The target is a bacterial ATP-binding protein: MSVEVKIGIDNNPRELAVNATAAIDDVQAKVAAALDGTDAVLELVDEKGSQVLVPSSKIAYVEIGSAETRRVGFGA

The starting antibody Fv, numbered sequentially along each chain, is: VH: EVQLVQSGAEVKKPGASVKVSCKASGYTFSNGVIHWVRQAPGQGLEWIGGIVIMLDSPIYRRKFQGRVTMTADTSTSTVYMELSSLRSEDTAVYYCARFFGGRLKYWGQGTLVTVSS VL: DVQVTQSPSSLSASVGDRVTITCRSSQSLQTPNGINYLSWYLHKPGKAPQLLIYEASTRASGVPDRFSGSGSGTDFTLTISSLQPEDFATYYCMQSYKGPLTFGQGTKVEIK

In silico complex, binder last:
């Protein structure tokens, strides 16, 4: 199962997209740590095993979702 | 321009709780991260914790873990910090500040919390 | 936790003096791509802190150019090239490389 993560980069009109192999809770924890200053670099590993490293100071926004980008949930 | 407006001063007894609000004004409050920093009399600045608003994901300094709760209400553009089991050493001015890119650029005006018997 | 230590704890200076304040970190604050997660703040009694410098050397918007920051890795300096009456305040460095965020203990700049 992969989690689609879309990352807006400061001063870059194109969005970085990563299909991360981690569970969604693990992805959310990594994103929170990058955004709140806990981690200086957001590190994600894609489906092909490649590392994607984004300096936290250059992240404009993050969208976390599954491949569908919609959630069918009991309270979402 | 982003502005952060905090609730007014509070006087509390030891053992009580306090909940301080921090309201963003202007259209730039959205996917923000708000941190809370305090300064006790005669002391330096101390980071308490913060919250990633869009993820409802707080993080707390270890010494406050179990006594502090940070929440956000996006419909009112307001974040809250609640500190329980107050002690006299919690007397301080409490600031909220917007964190972005490794820095605290926009600060609230501060809320004095006084804990006395 | 990452510790940051300022020097001196206080100093006395006159208007027009050049003032330097140092901040030393217990570990490097620099990312592989060269970003240093160190910021400087000015704080006056009764007022909110004010951001002066971020990423070690970048001046925040509206901050006079007499304020400059330098350094990398573990050693950082804030310089005020010609001290003005409004610059008498307490100055703090803060690291934001690794949580928990930590401030230096502060440097009080007093009028001589």
């Amino acid at each position: 199962m992969s989690v689609e993560v879309k990352i807006g980069i400061d001063n870059n009109p194109r969005e970085l997209a990563v299909n991360a192999t981690a569970a969604i809770d693990d992805v959310q924890a990594k994103v929170a740590a990058a955004l709140d200053g806990t981690d200086a670099v957001l590190e994600l590993v894609d489906e092909k095993g490649s590392q994607v490293l984004v300096p936290s100071s250059k992240i404009a926004y993050v969208e976390i979702g599954s491949a569908e980008t919609r959630r069918v949930g009991f309270g979402a | 321009e982003v502005q952060l407006v905090q609730s007014g001063a509070e006087v509390k007894k030891p053992g009580a709780s306090v909940k301080v609000s921090c309201k963003a004004s202007g259209y730039t409050f959205s996917n923000g991260v708000i941190h809370w920093v305090r300064q006790a009399p005669g002391q330096g600045l101390e980071w308490i914790g913060g919250i990633v608003i869009m993820l409802d994901s707080p993080i707390y300094r270890r010494k406050f873990q179990g006594r502090v709760t940070m929440t956000a209400d996006t419909s009112t553009s307001t974040v809250y910090m609640e500190l329980s089991s107050l002690r006299s050493e919690d007397t301080a001015v409490y600031y909220c500040a917007r964190f972005f890119g490794g820095r605290l650029k926009y600060w609230g005006q501060g809320t004095l919390v006084t804990v006395s018997s | 936790d990452v510790q940051v230590t300022q020097s001196p704890s206080s100093l006395s200076a006159s208007v027009g003096d050049r003032v330097t304040i140092t901040c030393r970190s217990s570990q490097s604050l620099q990312t592989p791509n060269g970003i240093n997660y160190l910021s400087w703040y000015l704080h006056k009694p009764g007022k909110a802190p004010q951001l002066l410098i971020y990423e070690a050397s970048t001046r925040a918007s509206g901050v006079p150019d007499r304020f400059s920051g330098s350094g990398s890795g573990t050693d950082f300096t804030l310089t005020i090239s010609s001290l003005q009456p409004e610059d008498f305040a307490t100055y703090y460095c803060m690291q934001s490389y690794k949580g928990p965020l930590t401030f230096g203990q502060g440097t009080k700049v007093e009028i001589k």

All structures and binding effects described here are inferred by computation, not measured.

Trial 1, light Y97→L, is predicted to impair binding. This CDR-L3 tyrosine rests against target A40, and their backbones share a hydrogen bond. With leucine, the Fv cannot be placed reliably on the target. Leucine has the same backbone groups, so the ring probably matters, either for its packing or for positioning the loop.

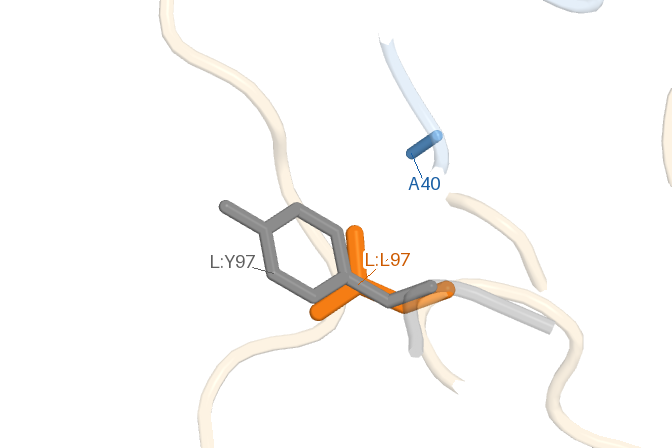
Light Y97→L beside target A40, with the old side chain gray, the new one orange and the target blue. Only one of the repeated predictions is pictured each time, with dashes for its possible hydrogen bonds; the description keeps to bonds found in a majority of the models.

In trial 2, light E55→Q, predicted binding is reduced. The CDR-L2 glutamate only grazes target S57 and K58, yet the glutamine variant has no dependable binding mode. The mutation keeps the size and removes the charge, which suggests that attraction to K58 counts even without close contact.

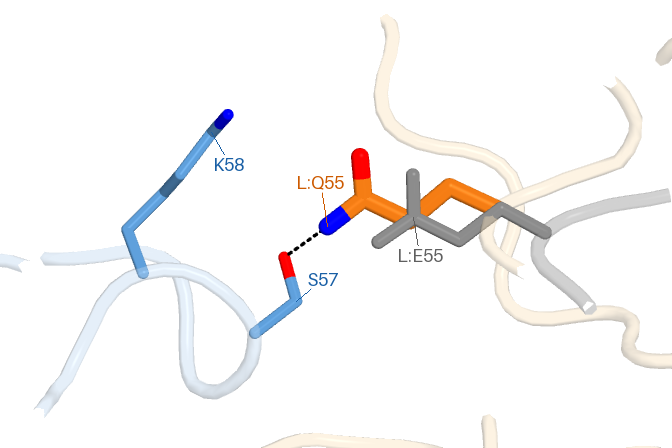
Light E55→Q with target S57 and K58.

Trial 3, light Y37→S, leaves predicted binding about the same. The CDR-L1 tyrosine lies against target A40 and S57, hydrogen bonding to both backbones and to the S57 side chain. Serine keeps no stable contact, although light N33 now meets target P55. The tyrosine may contribute less than its contacts suggest, or the new packing may compensate. The starting design remains the baseline.

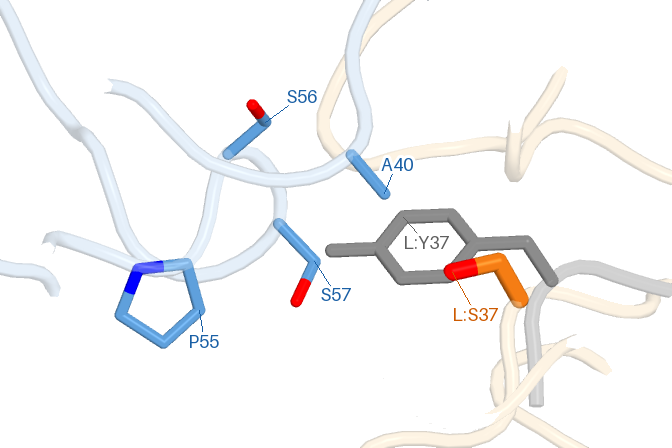
Light Y37→S with target A40, P55, S56 and S57.

Trial 4, light Y37→N, is predicted to improve binding and becomes the baseline. Asparagine gives up the tyrosine's hydrogen bonds and only brushes target A40 and S57. Light N33 meets target P55, as it does with serine, but now light T31 also settles against target A40. A medium-sized side chain perhaps lets CDR-L1 sit better than either a bulky or a very short one.

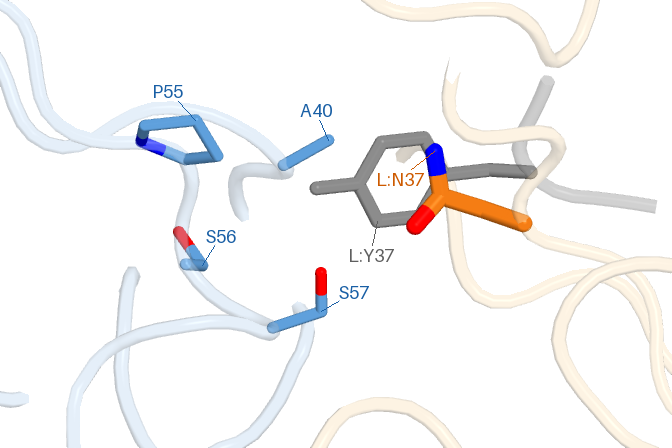
Light Y37→N with target A40, P55, S56 and S57.

With heavy F99→R in trial 5, predicted binding is greatly reduced. The CDR-H3 phenylalanine covers target L35, D36 and G37, where a helix runs into a loop. Arginine might seem a natural partner for D36, but no convincing complex emerges. A flexible, charged side chain is probably a poor substitute for a flat, nonpolar ring here.

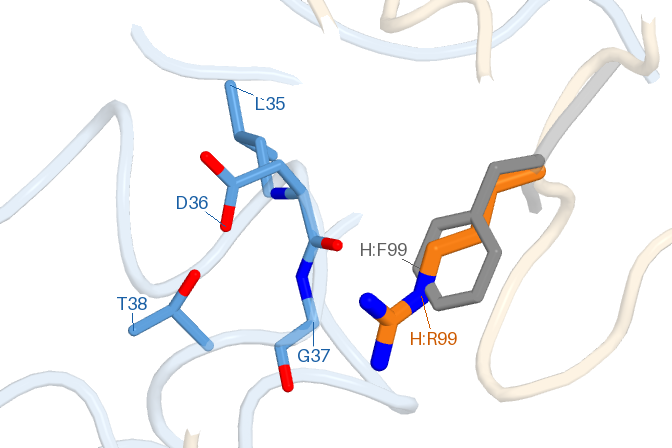
Heavy F99→R, superimposed on the baseline pose, with target L35, D36, G37 and T38.

Trial 6 makes the mutation light L101→Q, and predicted binding is essentially unchanged. Glutamine preserves the CDR-L3 leucine's contact with target G37 and adds a hydrogen bond to its backbone, while heavy I59 gains contact with target T38. The new bond may only repay the cost of stripping water from the amide. The baseline keeps leucine.

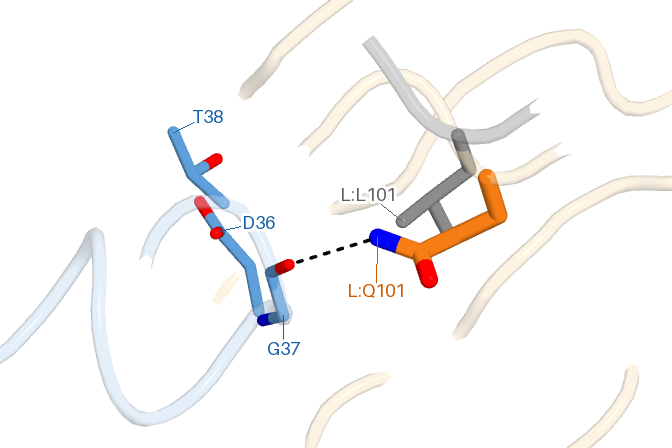
Light L101→Q with target D36, G37 and T38.

In trial 7, heavy G101→Q, predicted binding is improved. The CDR-H3 glycine scarcely reaches target S57, whereas glutamine lies against it and hydrogen bonds to target D10 and the backbones of S57 and I59. Elsewhere, heavy M54 picks up target V72, and light E55 loses a salt bridge that the baseline makes with target K58. The new polar network appears to outweigh that loss, and the mutation is carried forward.

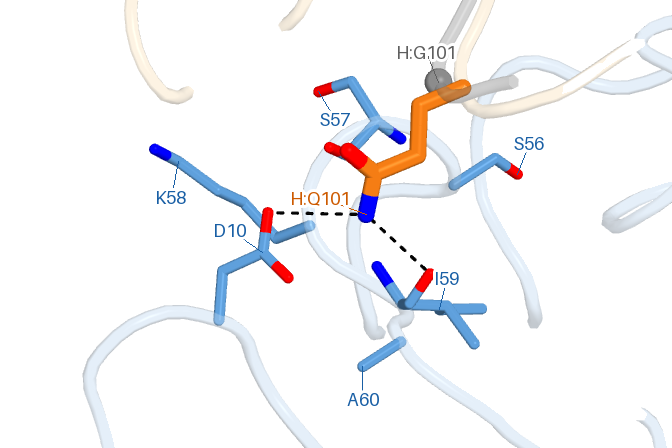
Heavy G101→Q with target D10 and S56 through A60.

Trial 8, light N33→F, is predicted to improve binding and joins the baseline. Where the CDR-L1 asparagine meets only target P55, phenylalanine spreads across V41, L53, V54 and P55. These strand residues form a nonpolar patch, and burying it is the likely benefit. The salt bridge from light E55 to target K58 also returns, light I35 meets target P55, and heavy V52 meets target D36, though heavy F100 leaves target F74.

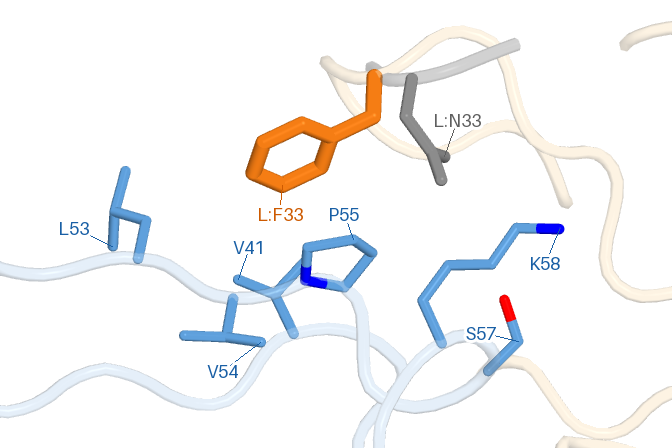
Light N33→F with target V41, L53, V54, P55, S57 and K58.

Heavy F99→I, in trial 9, is predicted to impair binding severely. Of the ring's contacts with target L35, D36 and G37, isoleucine retains only G37, and the Fv shifts. Heavy V33 loses target L35, and heavy V52 and L55 lose target A32. Heavy W47, heavy I59 and light P32 find target T38, D36 and L53 respectively, but these contacts apparently cannot replace the grip on the helix.

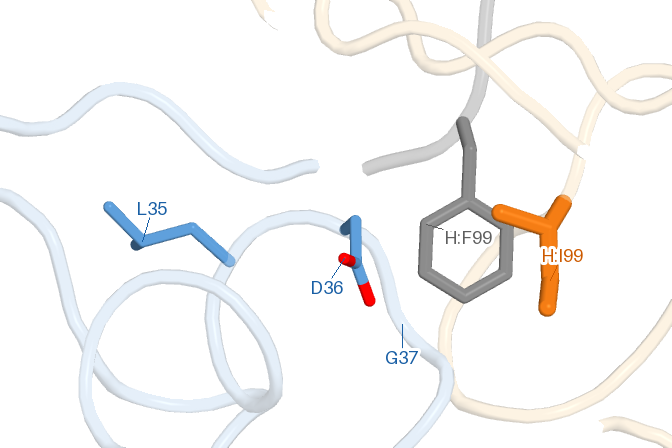
Heavy F99→I with target L35, D36 and G37.

In trial 10, heavy F99→V, predicted binding is again sharply reduced. Valine merely skims target D36, and the Fv moves. Heavy V33 and V52 lose target L35 and A32, and heavy Q101 loses its bond to target D10. In exchange, heavy W47 meets target T38, light P32 meets target L53, and the light G99 backbone bonds to target D39. Taken with arginine and isoleucine, this suggests that neither length nor hydrophobicity alone replaces the ring.

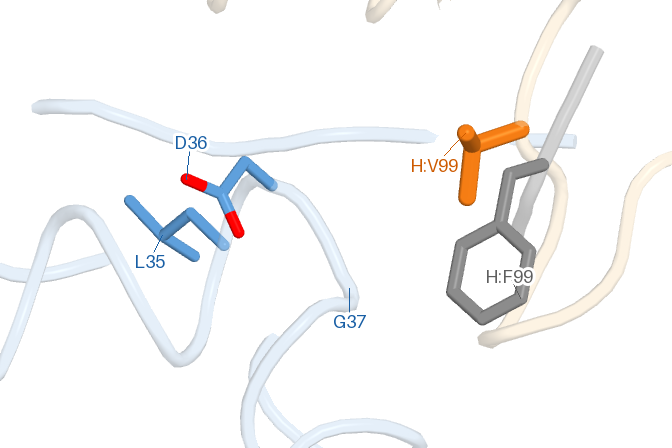
Heavy F99→V with target L35, D36 and G37.

Trial 11, heavy F100→V, makes little difference to predicted binding. This CDR-H3 position trades contact with target A60 for target F74, which heavy V33 and Q101 now also touch. One nonpolar contact seems able to stand in for another, making this position more forgiving than heavy F99. The baseline stays as it is.

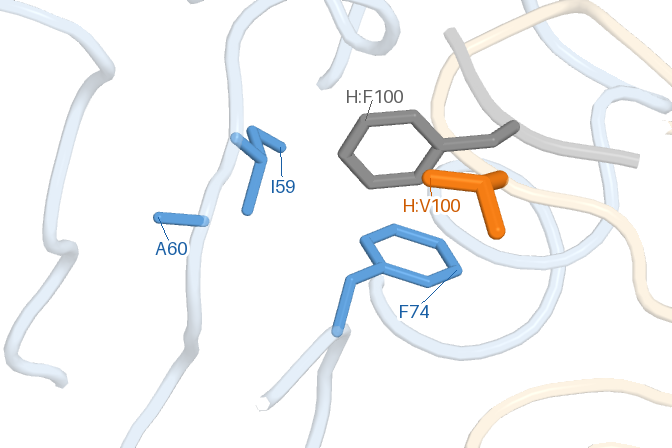
Heavy F100→V with target I59, A60 and F74.

Trial 12, heavy M54→Y, is predicted to impair binding greatly. The CDR-H2 methionine makes only glancing contact with target V62, yet tyrosine leaves the complex without a reliable arrangement. So slight a contact does not explain the loss, though a rigid ring may not fit where a flexible chain does.

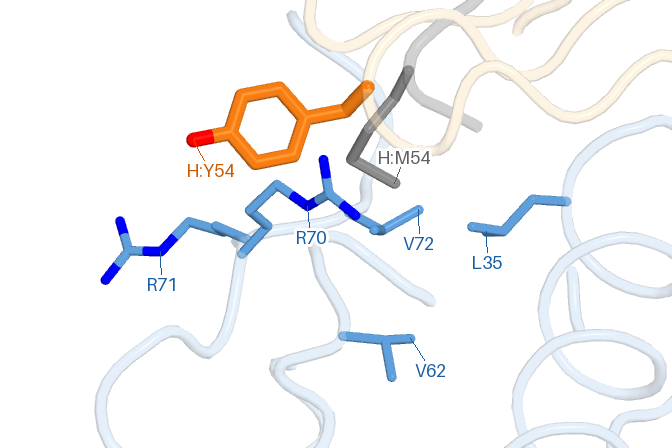
Heavy M54→Y with target L35, V62, R70, R71 and V72.

With light K98→L in trial 13, predicted binding is much reduced. The CDR-L3 lysine sits at the fringe of target G37 and T38, and the leucine variant cannot be positioned with confidence. The direct contacts offer no clear reason. Its neighbors, light Y97 and G99, both bond to the target backbone, so a disturbed loop is one possibility.

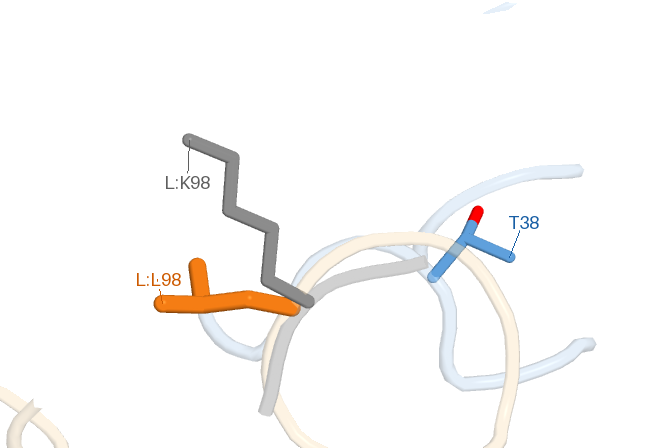
Light K98→L, superimposed on the baseline pose, with target T38.

In trial 14, light F33→G, predicted binding is reduced. Glycine keeps none of the ring's packing against target V41, L53, V54 and P55, and heavy V52 loses target D36. Heavy N31 gains a backbone hydrogen bond with target G73, and heavy F100 regains target F74, but these seem insufficient. The result supports the value of covering the nonpolar patch.

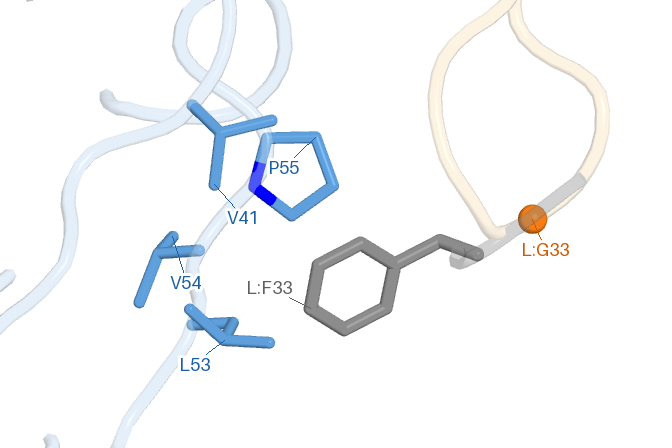
Light F33→G with target V41, L53, V54 and P55.

Trial 15, heavy V52→Y, is predicted to impair binding severely. The CDR-H2 valine fits against A32, L35 and D36 on the target helix, whereas tyrosine yields no well-defined complex. The much larger side chain probably crowds an already close fit.

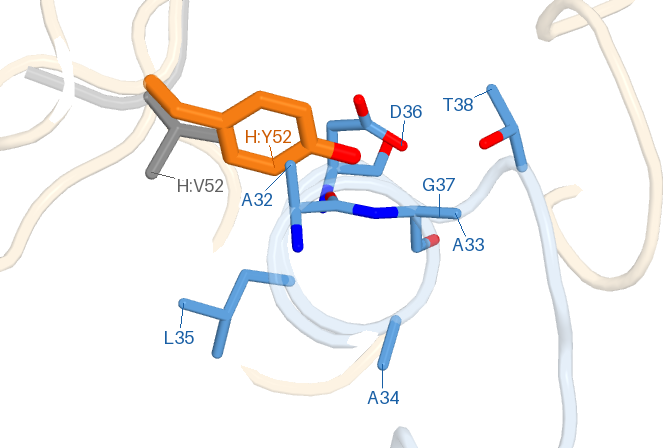
Heavy V52→Y, superimposed on the baseline pose, with target A32 through T38.

The best design overall is the baseline from trial 8, carrying light Y37→N + heavy G101→Q + light N33→F. Its predicted binding is greatly improved over the start, and its interface is modelled with confidence.

Its sequence is: VH: EVQLVQSGAEVKKPGASVKVSCKASGYTFSNGVIHWVRQAPGQGLEWIGGIVIMLDSPIYRRKFQGRVTMTADTSTSTVYMELSSLRSEDTAVYYCARFFQGRLKYWGQGTLVTVSS VL: DVQVTQSPSSLSASVGDRVTITCRSSQSLQTPFGINNLSWYLHKPGKAPQLLIYEASTRASGVPDRFSGSGSGTDFTLTISSLQPEDFATYYCMQSYKGPLTFGQGTKVEIK

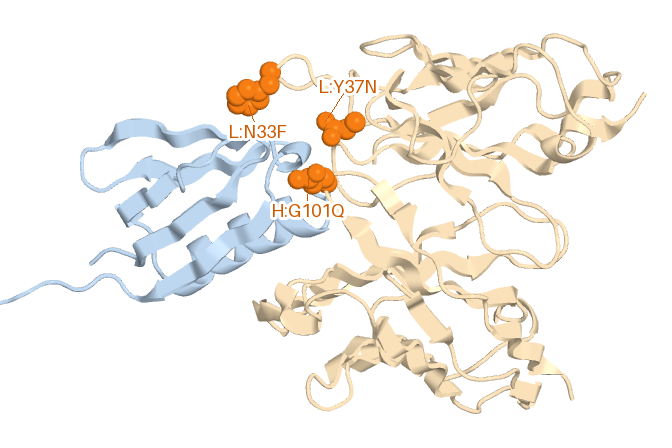
The final complex, with the target pale blue, the Fv pale orange and the mutated side chains as orange spheres.

Against this target, the predictions favor a binder that holds both the helix end around A32 to D36 and the nonpolar patch of V41, L53, V54 and P55. Each is best served by a phenylalanine, heavy F99 at the helix and light F33 on the patch. Compact heavy V33 and V52, together with heavy L55, add packing on the helix, while heavy H35 bonds to the target D36 backbone.

The favored polar partners are a glutamine at heavy 101, reaching target D10 and the I59 backbone, and a negative charge at light 55, opposite target K58. The backbones of light Y97 and G99 pair with target A40 and T38, and a modest asparagine suits light 37. The predictions argue against replacing the rings at heavy 99, light 33 or light 97, putting tyrosine at heavy 52 or 54, neutralizing light E55, or exchanging light K98 for leucine.